# Nanobody substitutions against a Post-SET domain-containing protein

The target is a Post-SET domain-containing protein from Sordariomycetes.

Target sequence: MAPIKPHWVQPSHPDIQEVIVNEAAFTTKSISKISLPPFGLFAKLEFPPCTMAPKPTYATVQMDRDKHFDLNSDLLYINHSCEPSLIFDTSSMTVIAGPKGLKPGDELTFFYPSTEWYMAQPFDCLCGAPTCRGRIAGARDMTSAQLEGMWLNRHIRDLLEERDAGLKAKQEANGTDGTDGTNGTDGTDGTGRVNGVDAAPKADPAPAPAGAQRRGPTSRELSGEMGGDTAVQV

Starting nanobody, numbered sequentially rather than by an antibody scheme: QLQLVESGGGLVQAGGSLRLSCTASGSIGYAGWFRQGPGKEREFVASISSDGSSTYYVDSVKGRFTISRDNAKNTLYLQMNSLKSEDTAVYYCAALVYSVDESGVHWGKGTRVTVSS

Backbone model:
Amino acid sequence: MAPIKPHWVQPSHPDIQEVIVNEAAFTTKSISKISLPPFGLFAKLEFPPCTMAPKPTYATVQMDRDKHFDLNSDLLYINHSCEPSLIFDTSSMTVIAGPKGLKPGDELTFFYPSTEWYMAQPFDCLCGAPTCRGRIAGARDMTSAQLEGMWLNRHIRDLLEERDAGLKAKQEANGTDGTDGTNGTDGTDGTGRVNGVDAAPKADPAPAPAGAQRRGPTSRELSGEMGGDTAVQV
Amino acid sequence: QLQLVESGGGLVQAGGSLRLSCTASGSIGYAGWFRQGPGKEREFVASISSDGSSTYYVDSVKGRFTISRDNAKNTLYLQMNSLKSEDTAVYYCAALVYSVDESGVHWGKGTRVTVSS
Repeated sequence: MAPIKPHWVQPSHPDIQEVIVNEAAFTTKSISKISLPPFGLFAKLEFPPCTMAPKPTYATVQMDRDKHFDLNSDLLYINHSCEPSLIFDTSSMTVIAGPKGLKPGDELTFFYPSTEWYMAQPFDCLCGAPTCRGRIAGARDMTSAQLEGMWLNRHIRDLLEERDAGLKAKQEANGTDGTDGTNGTDGTDGTGRVNGVDAAPKADPAPAPAGAQRRGPTSRELSGEMGGDTAVQV
Repeated sequence: QLQLVESGGGLVQAGGSLRLSCTASGSIGYAGWFRQGPGKEREFVASISSDGSSTYYVDSVKGRFTISRDNAKNTLYLQMNSLKSEDTAVYYCAALVYSVDESGVHWGKGTRVTVSS
């Protein structure tokens, strides 16, 4: 699949967002041009320019259990942070300032697991925040501890509840001696001994040593615009 | 439609305390308190994450005000201690909602706090 090329007029949000490109480092970041109080409206996610995507890609945002959309604007360049400045609220289809508010010069970021149930390419977060959650994946493949305290969209919260209920049922069945009263209501989830993760990822190499603090990959890096084609997993 | 109802406002002497409550008719996400003093714009006071684990405050209230929540009761609280005349305002709660049919942030109608010196 070829990299996504901007087919929209850039800048798409000149009054609220500045995209800074560092071609030598293959990074981008988005900077706020405005002040907002906590929960202030940054942008609406309107159709158009957004379009429904038939399948998830590295460039889509998940809006519901099984629905995804393309942003088709510079909002695509909003990076991940474990201390995000923004919330993508897919219930209202808005982007709003988080509980700290927003000032000009702040980096525009959101918590990717707050919208994404599954991510084909997990990454080690370089956001540098004291509360950094380490390895970032879709919420399906993150622990309850990694997600604690984060605002999560309704479809993510519902899916986590279902996963955790399934894990509890499997845990009780595995520990049952005949007196536990296993309900049997899990039904059709016949997957083996899964700890709330779909399947164990392939074994990773030894962890890289701690280096300089770095933010996570940008949406532009994930789209392959800076470094060539990115494989689509789903 | 989600409703947010504040209570607990009133007249209090400087140095005194009040506890504000905001009861929601349904589940709420991130939430916060704002206030509007006489002749002033509405300003941020405090906010809290959906599970209550992270809180944020404007500098003028740090150490004096504490935001908290009880999600089983859909209720947000603001404990206000060491009140000053500058804290006199109408206090509003605000919350993100999870309804597909509504805009993200909902506001209460406010509760008046008057701090006499």

All structures and effects on binding described here are computed predictions, not measurements.

1. How does changing binder glycine 29 to asparagine affect the starting design? Result: The variant ranks lower and is dropped. Gly29 only grazes target Trp151, and the variant has no reliable pose, so contacts do not explain the decline.

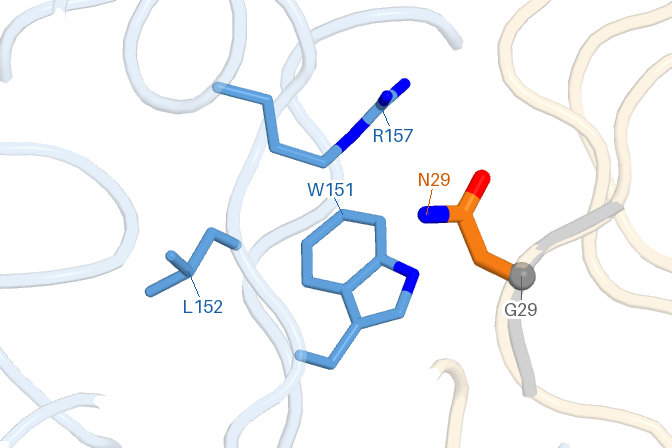
Glycine 29 (gray) to asparagine (orange), overlaid on the earlier pose near target Trp151, Leu152 and Arg157 (blue). Each close-up shows one of several predicted models, with close polar atoms joined by dashes; the discussion ignores those that don't recur across predictions.

2. What follows from changing aspartate 51 to tyrosine and tyrosine 56 to glutamine? Result: The pair ranks lower than the start. Binder Asp51 lies against target Gly149, near the like-charged Glu148, while binder Tyr56 rests on target Pro99 and Lys100. Losing that ring may outweigh any relief of repulsion, but the new pose is uncertain and neither substitution is isolated.

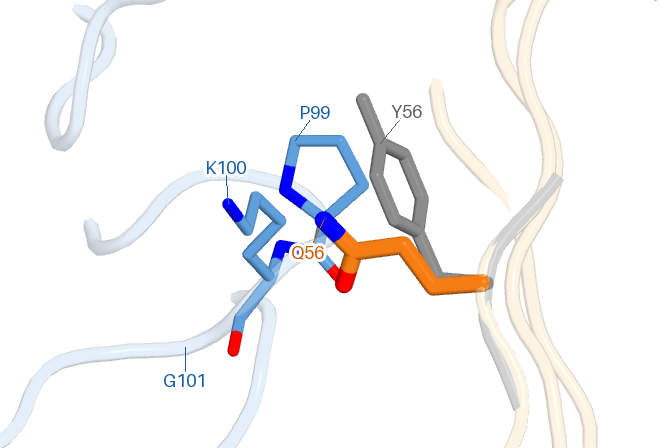
Tyrosine 56 to glutamine, overlaid on the earlier pose near target Pro99 and Lys100.

3. How does leucine 96 to arginine fare? Result: It ranks lower than the start. Leu96 sits against target Phe39, Ile96 and Trp151, a hydrophobic patch probably ill suited to a charge. The variant cannot be placed reliably.

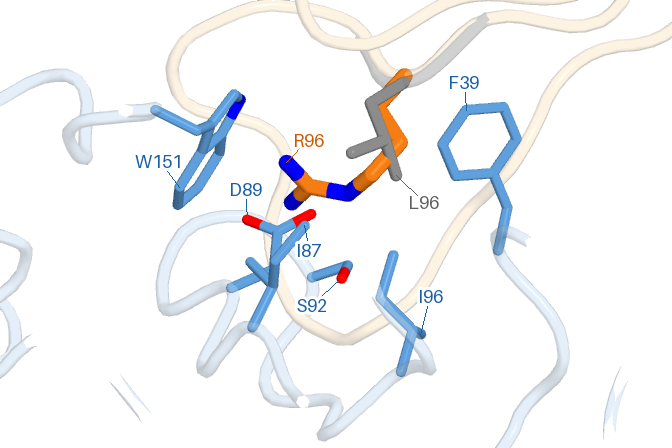
Leucine 96 to arginine, overlaid on the earlier pose near target Phe39, Ile96 and Trp151.

4. What about leucine 96 to lysine? Result: This also ranks lower than the start. Its pose is uncertain, but lysine, like arginine, would be costly to strip of water on the nonpolar surface that leucine covers.

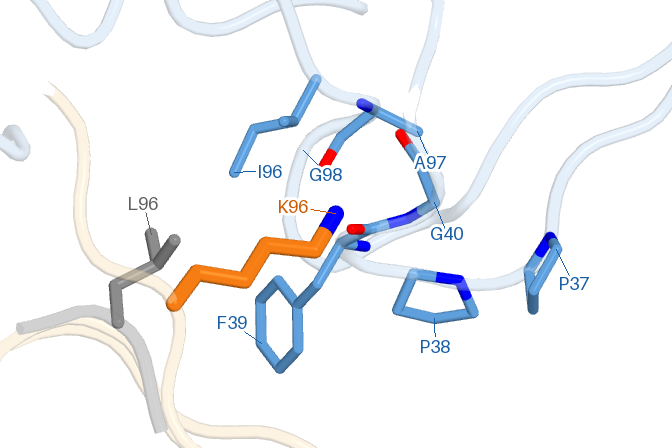
Leucine 96 to lysine, overlaid on the earlier pose near target Pro38, Phe39 and Ile96.

5. What does tyrosine 56 to phenylalanine do? Result: The design ranks lower than the start. Phenylalanine keeps the ring that meets target Pro99 and Lys100, lacking only the hydroxyl. No dependable pose emerges to show why that matters.

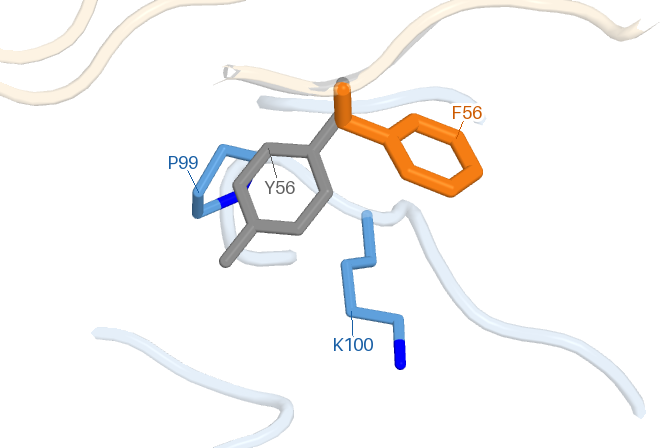
Tyrosine 56 to phenylalanine, overlaid on the earlier pose near target Pro99 and Lys100.

6. How do serine 47 to leucine and valine 100 to threonine fare together? Result: They rank lower than the start. Binder Ser47 hydrogen-bonds to the backbone of target Pro99, whereas binder Val100 has no consistent contact. Leucine's side chain cannot make that bond, a plausible cause, though the substitutions are not separated and the pose is unresolved.

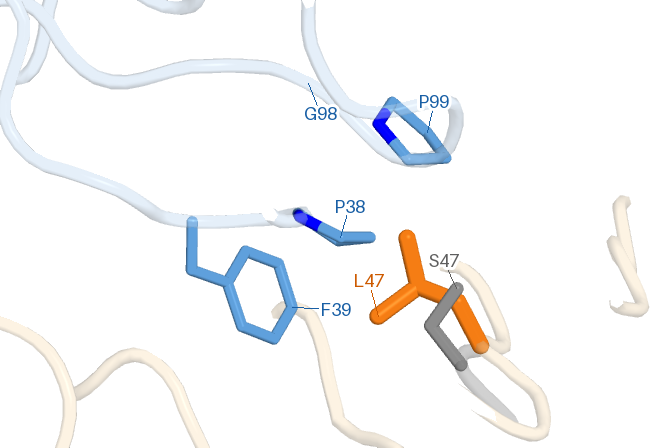
Serine 47 to leucine, near target Pro38, Phe39 and Pro99.

7. What is the effect of tyrosine 30 to histidine? Result: The variant ranks lower, leaving the start as the best design so far. Tyr30 nestles among target Phe39, Ile87, Pro99 and Trp151. A smaller, more polar ring may fill this site poorly, although no trustworthy pose confirms it.

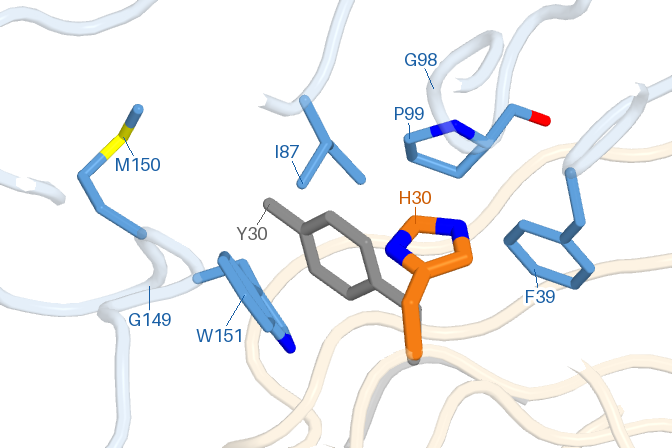
Tyrosine 30 to histidine, overlaid on the earlier pose near target Phe39, Ile87, Pro99 and Trp151.

8. What happens with serine 49 to threonine plus valine 97 to proline? Result: The variant ranks far higher and becomes the best design so far. Ser49 brushes target Gly149, and Thr49 also brushes Pro99. Val97 has no lasting contact, while Pro97 lightly touches target Trp151 and Arg157. Such faint contacts hardly explain the gain. Proline may stiffen the binder's loop in a useful shape, but neither substitution can be credited alone.

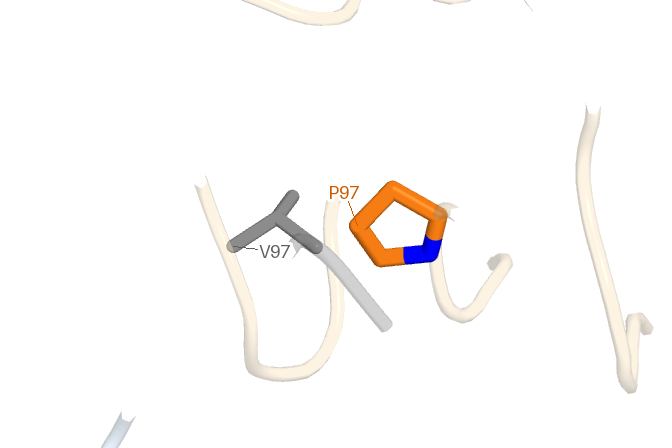
Valine 97 to proline, with no target residue close enough to be drawn.

9. On this new background, how does glycine 29 to asparagine fare? Result: It ranks higher and is carried forward. Where glycine skims target Trp151, Asn29 packs against it and hydrogen-bonds to the Met150 backbone. Binder Ser50, Ala94 and Ser99 gain contacts with target Gly149, Phe39 and Arg157, respectively, and binder Asp51 no longer lies close to target Glu148. Binder Tyr30 loses a bond to the target's Trp151 backbone, and binder Ser47 its packing on Pro99. The contrast with variant 1 suggests that asparagine needs the setting created in variant 8.

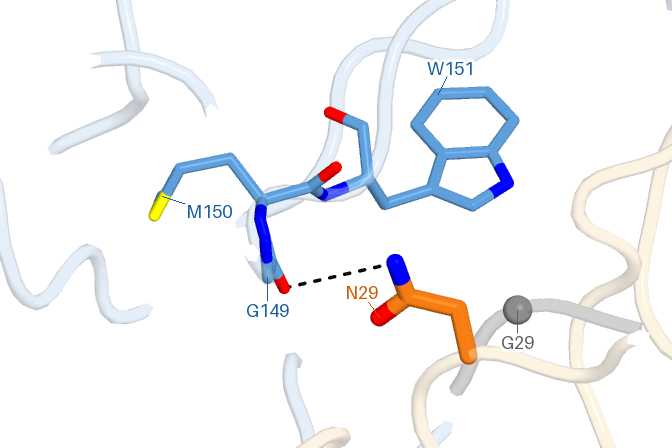
Glycine 29 to asparagine, near target Gly149, Met150 and Trp151.

10. What comes of asparagine 29 to arginine with aspartate 101 to threonine? Result: This ranks far lower than variant 9. Arg29 still lies against target Trp151 but lacks the Met150 bond, and binder Ser99 and Val100 lose interactions with target Arg157. Binder residue 101 only grazes target Arg154 either way, making position 29 the likelier, though unproven, cause.

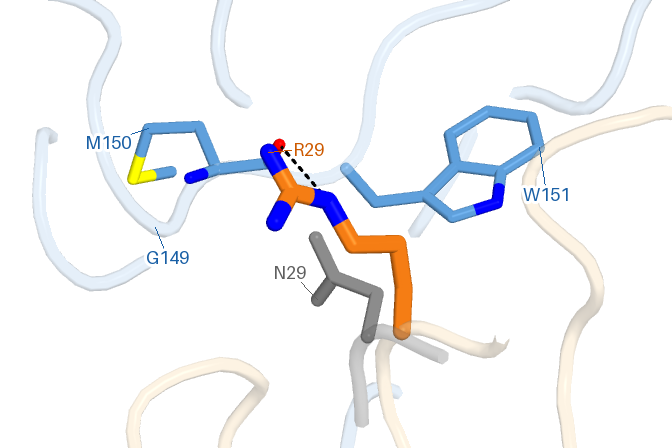
Asparagine 29 to arginine, near target Gly149, Met150 and Trp151.

11. How does the design respond to tyrosine 30 to threonine and serine 103 to tyrosine? Result: It ranks far lower, and both are discarded. Thr30 keeps target Phe39 and Pro99 but loses Ile87 and Trp151, and binder Asn29 loses its Met150 bond. Tyr103 presses on target Ser91, which serine only brushes. The smaller residue at 30 probably matters more, though the pair cannot establish this.

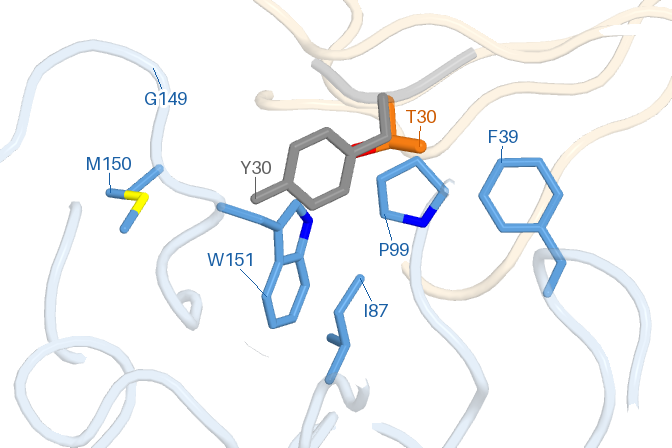
Tyrosine 30 to threonine, near target Phe39, Ile87, Pro99 and Trp151.

12. What does serine 103 to glycine do? Result: The ranking is about level, and serine stays. Either residue makes only glancing contact with target Asp89 and Ser91. Binder Val100 and Glu102 lose interactions with target Arg157, suggesting that these are dispensable here.

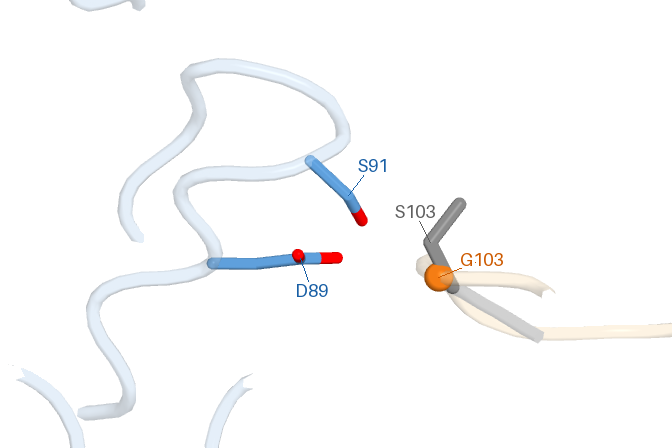
Serine 103 to glycine, near target Asp89 and Ser91.

13. How does serine 99 to threonine compare? Result: Threonine ranks lower and is not kept. The backbone of binder Ser99 hydrogen-bonds to target Arg157, which Thr99 scarcely reaches. The branched side chain may shift the backbone out of bonding position.

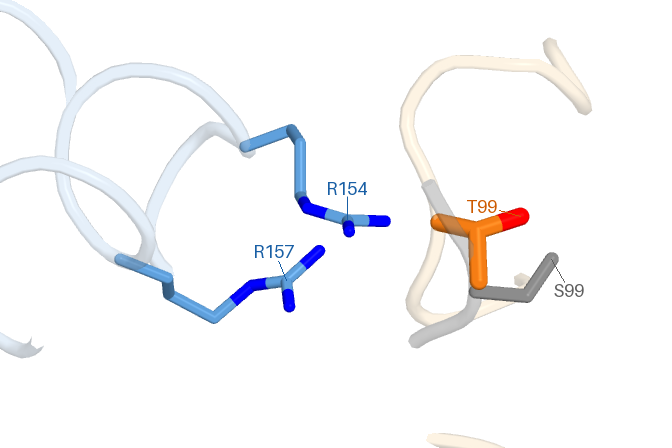
Serine 99 to threonine near target Arg154 and Arg157, with the old binder overlaid on the new pose.

14. What about serine 47 to alanine? Result: It ranks lower than the best design so far. Like serine, alanine rests on target Pro38, but it merely packs against Pro99 instead of bonding to its backbone. The hydroxyl appears useful, consistent with variant 6.

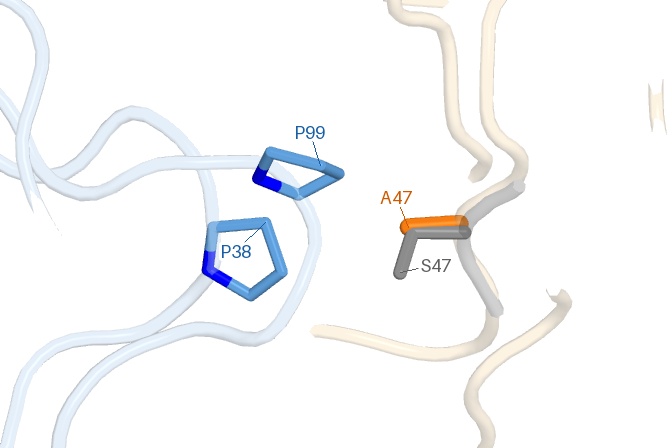
Serine 47 to alanine, near target Pro38 and Pro99.

15. What follows from asparagine 29 to threonine? Result: The variant ranks far lower, so asparagine remains. Thr29 packs against and hydrogen-bonds to target Trp151, but the Met150 backbone bond is gone, as is the bond from binder Glu102 to target Arg157. Added packing by binder Ser47, Leu96 and Tyr98 does not compensate. As with arginine, the missing Met150 bond seems important.

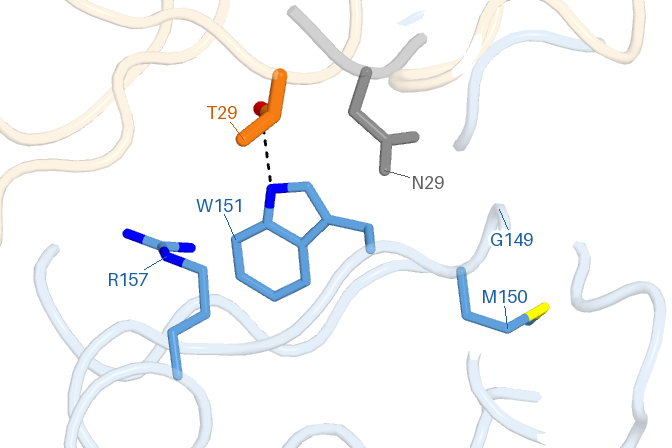
Asparagine 29 to threonine, near target Met150, Trp151 and Arg157.

16. What is the effect of tyrosine 30 to glycine? Result: Glycine ranks far lower, and variant 9 stands. Of the ring's contacts with target Phe39, Ile87, Pro99 and Trp151, only traces at Phe39 and Pro99 survive. Binder Asn29 again loses its Met150 bond, so Tyr30 probably both fills the site and positions its neighbor.

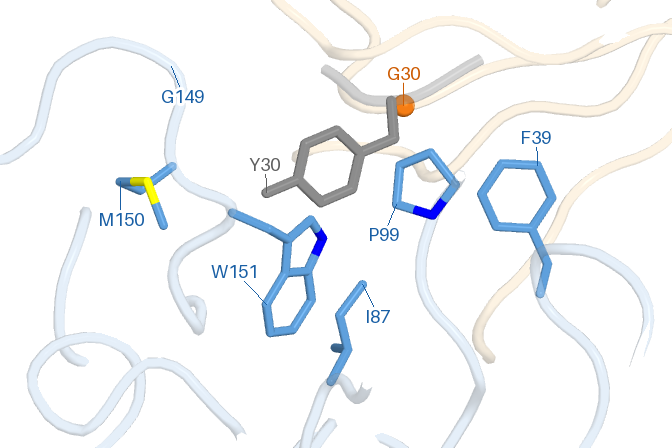
Tyrosine 30 to glycine, near target Phe39, Ile87, Pro99 and Trp151.

17. How does tyrosine 98 to threonine fare? Result: It ranks higher and is kept. Tyr98 only skims target Gly149, Met150 and Arg157, whereas the backbone of Thr98 hydrogen-bonds to Arg157. Removing a bulky, little-used ring may let the loop approach the arginine more favorably.

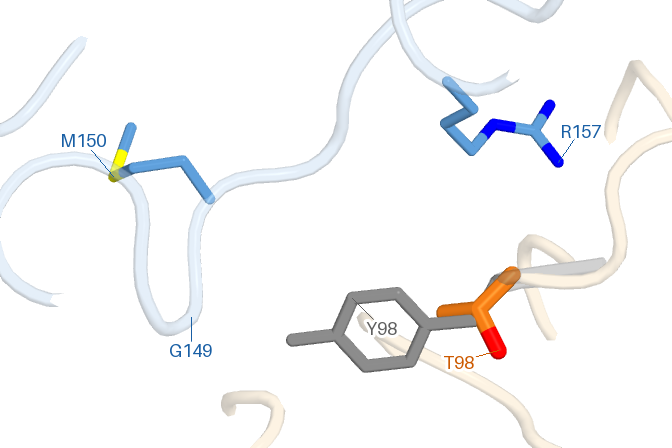
Tyrosine 98 to threonine, near target Gly149, Met150 and Arg157.

The best design overall is variant 17, which ranks far higher than the start and has a confidently predicted interface. It carries glycine 29 to asparagine, serine 49 to threonine, valine 97 to proline and tyrosine 98 to threonine.

Final sequence: QLQLVESGGGLVQAGGSLRLSCTASGSINYAGWFRQGPGKEREFVASITSDGSSTYYVDSVKGRFTISRDNAKNTLYLQMNSLKSEDTAVYYCAALPTSVDESGVHWGKGTRVTVSS

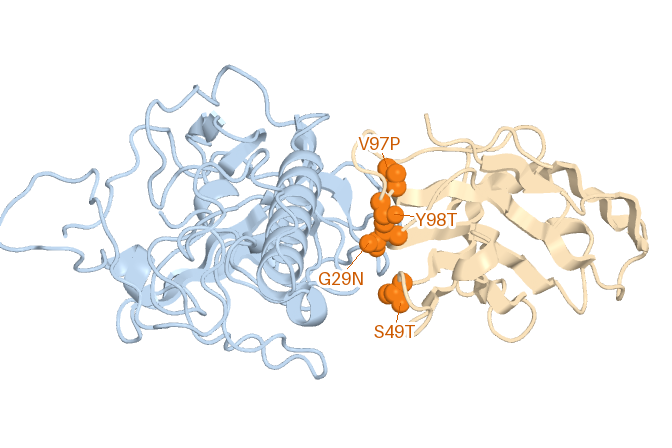
The final complex, with the target pale blue, the binder pale orange and the substituted side chains as orange spheres.

The predictions favor a binder that covers the target's nonpolar surface around Phe39, Pro99 and Trp151, using a large aromatic Tyr30, a hydrophobic Leu96 and tyrosine at 56. Binder Phe34, Phe44, Ala94 and Val105 add packing along target Pro37 to Phe39, though no variant tests them.

Around this core, the predictions favor compact polar side chains that bond to the target's backbone: binder Asn29 to Met150, Ser47 to Pro99 and the untested Ser50 to Gly149. They also favor Thr49 and Pro97, known only as a pair, without which Asn29 ranks lower than glycine. Small residues in the adjoining loop, Thr98 and Ser99, offer their backbones to target Arg157, while position 103 tolerates glycine.

The changes to avoid, by the same predictions, are a positive charge at binder position 96, a smaller residue at 30, loss of the hydroxyl at 47 or 56, threonine at 99, and arginine or threonine in place of Asn29.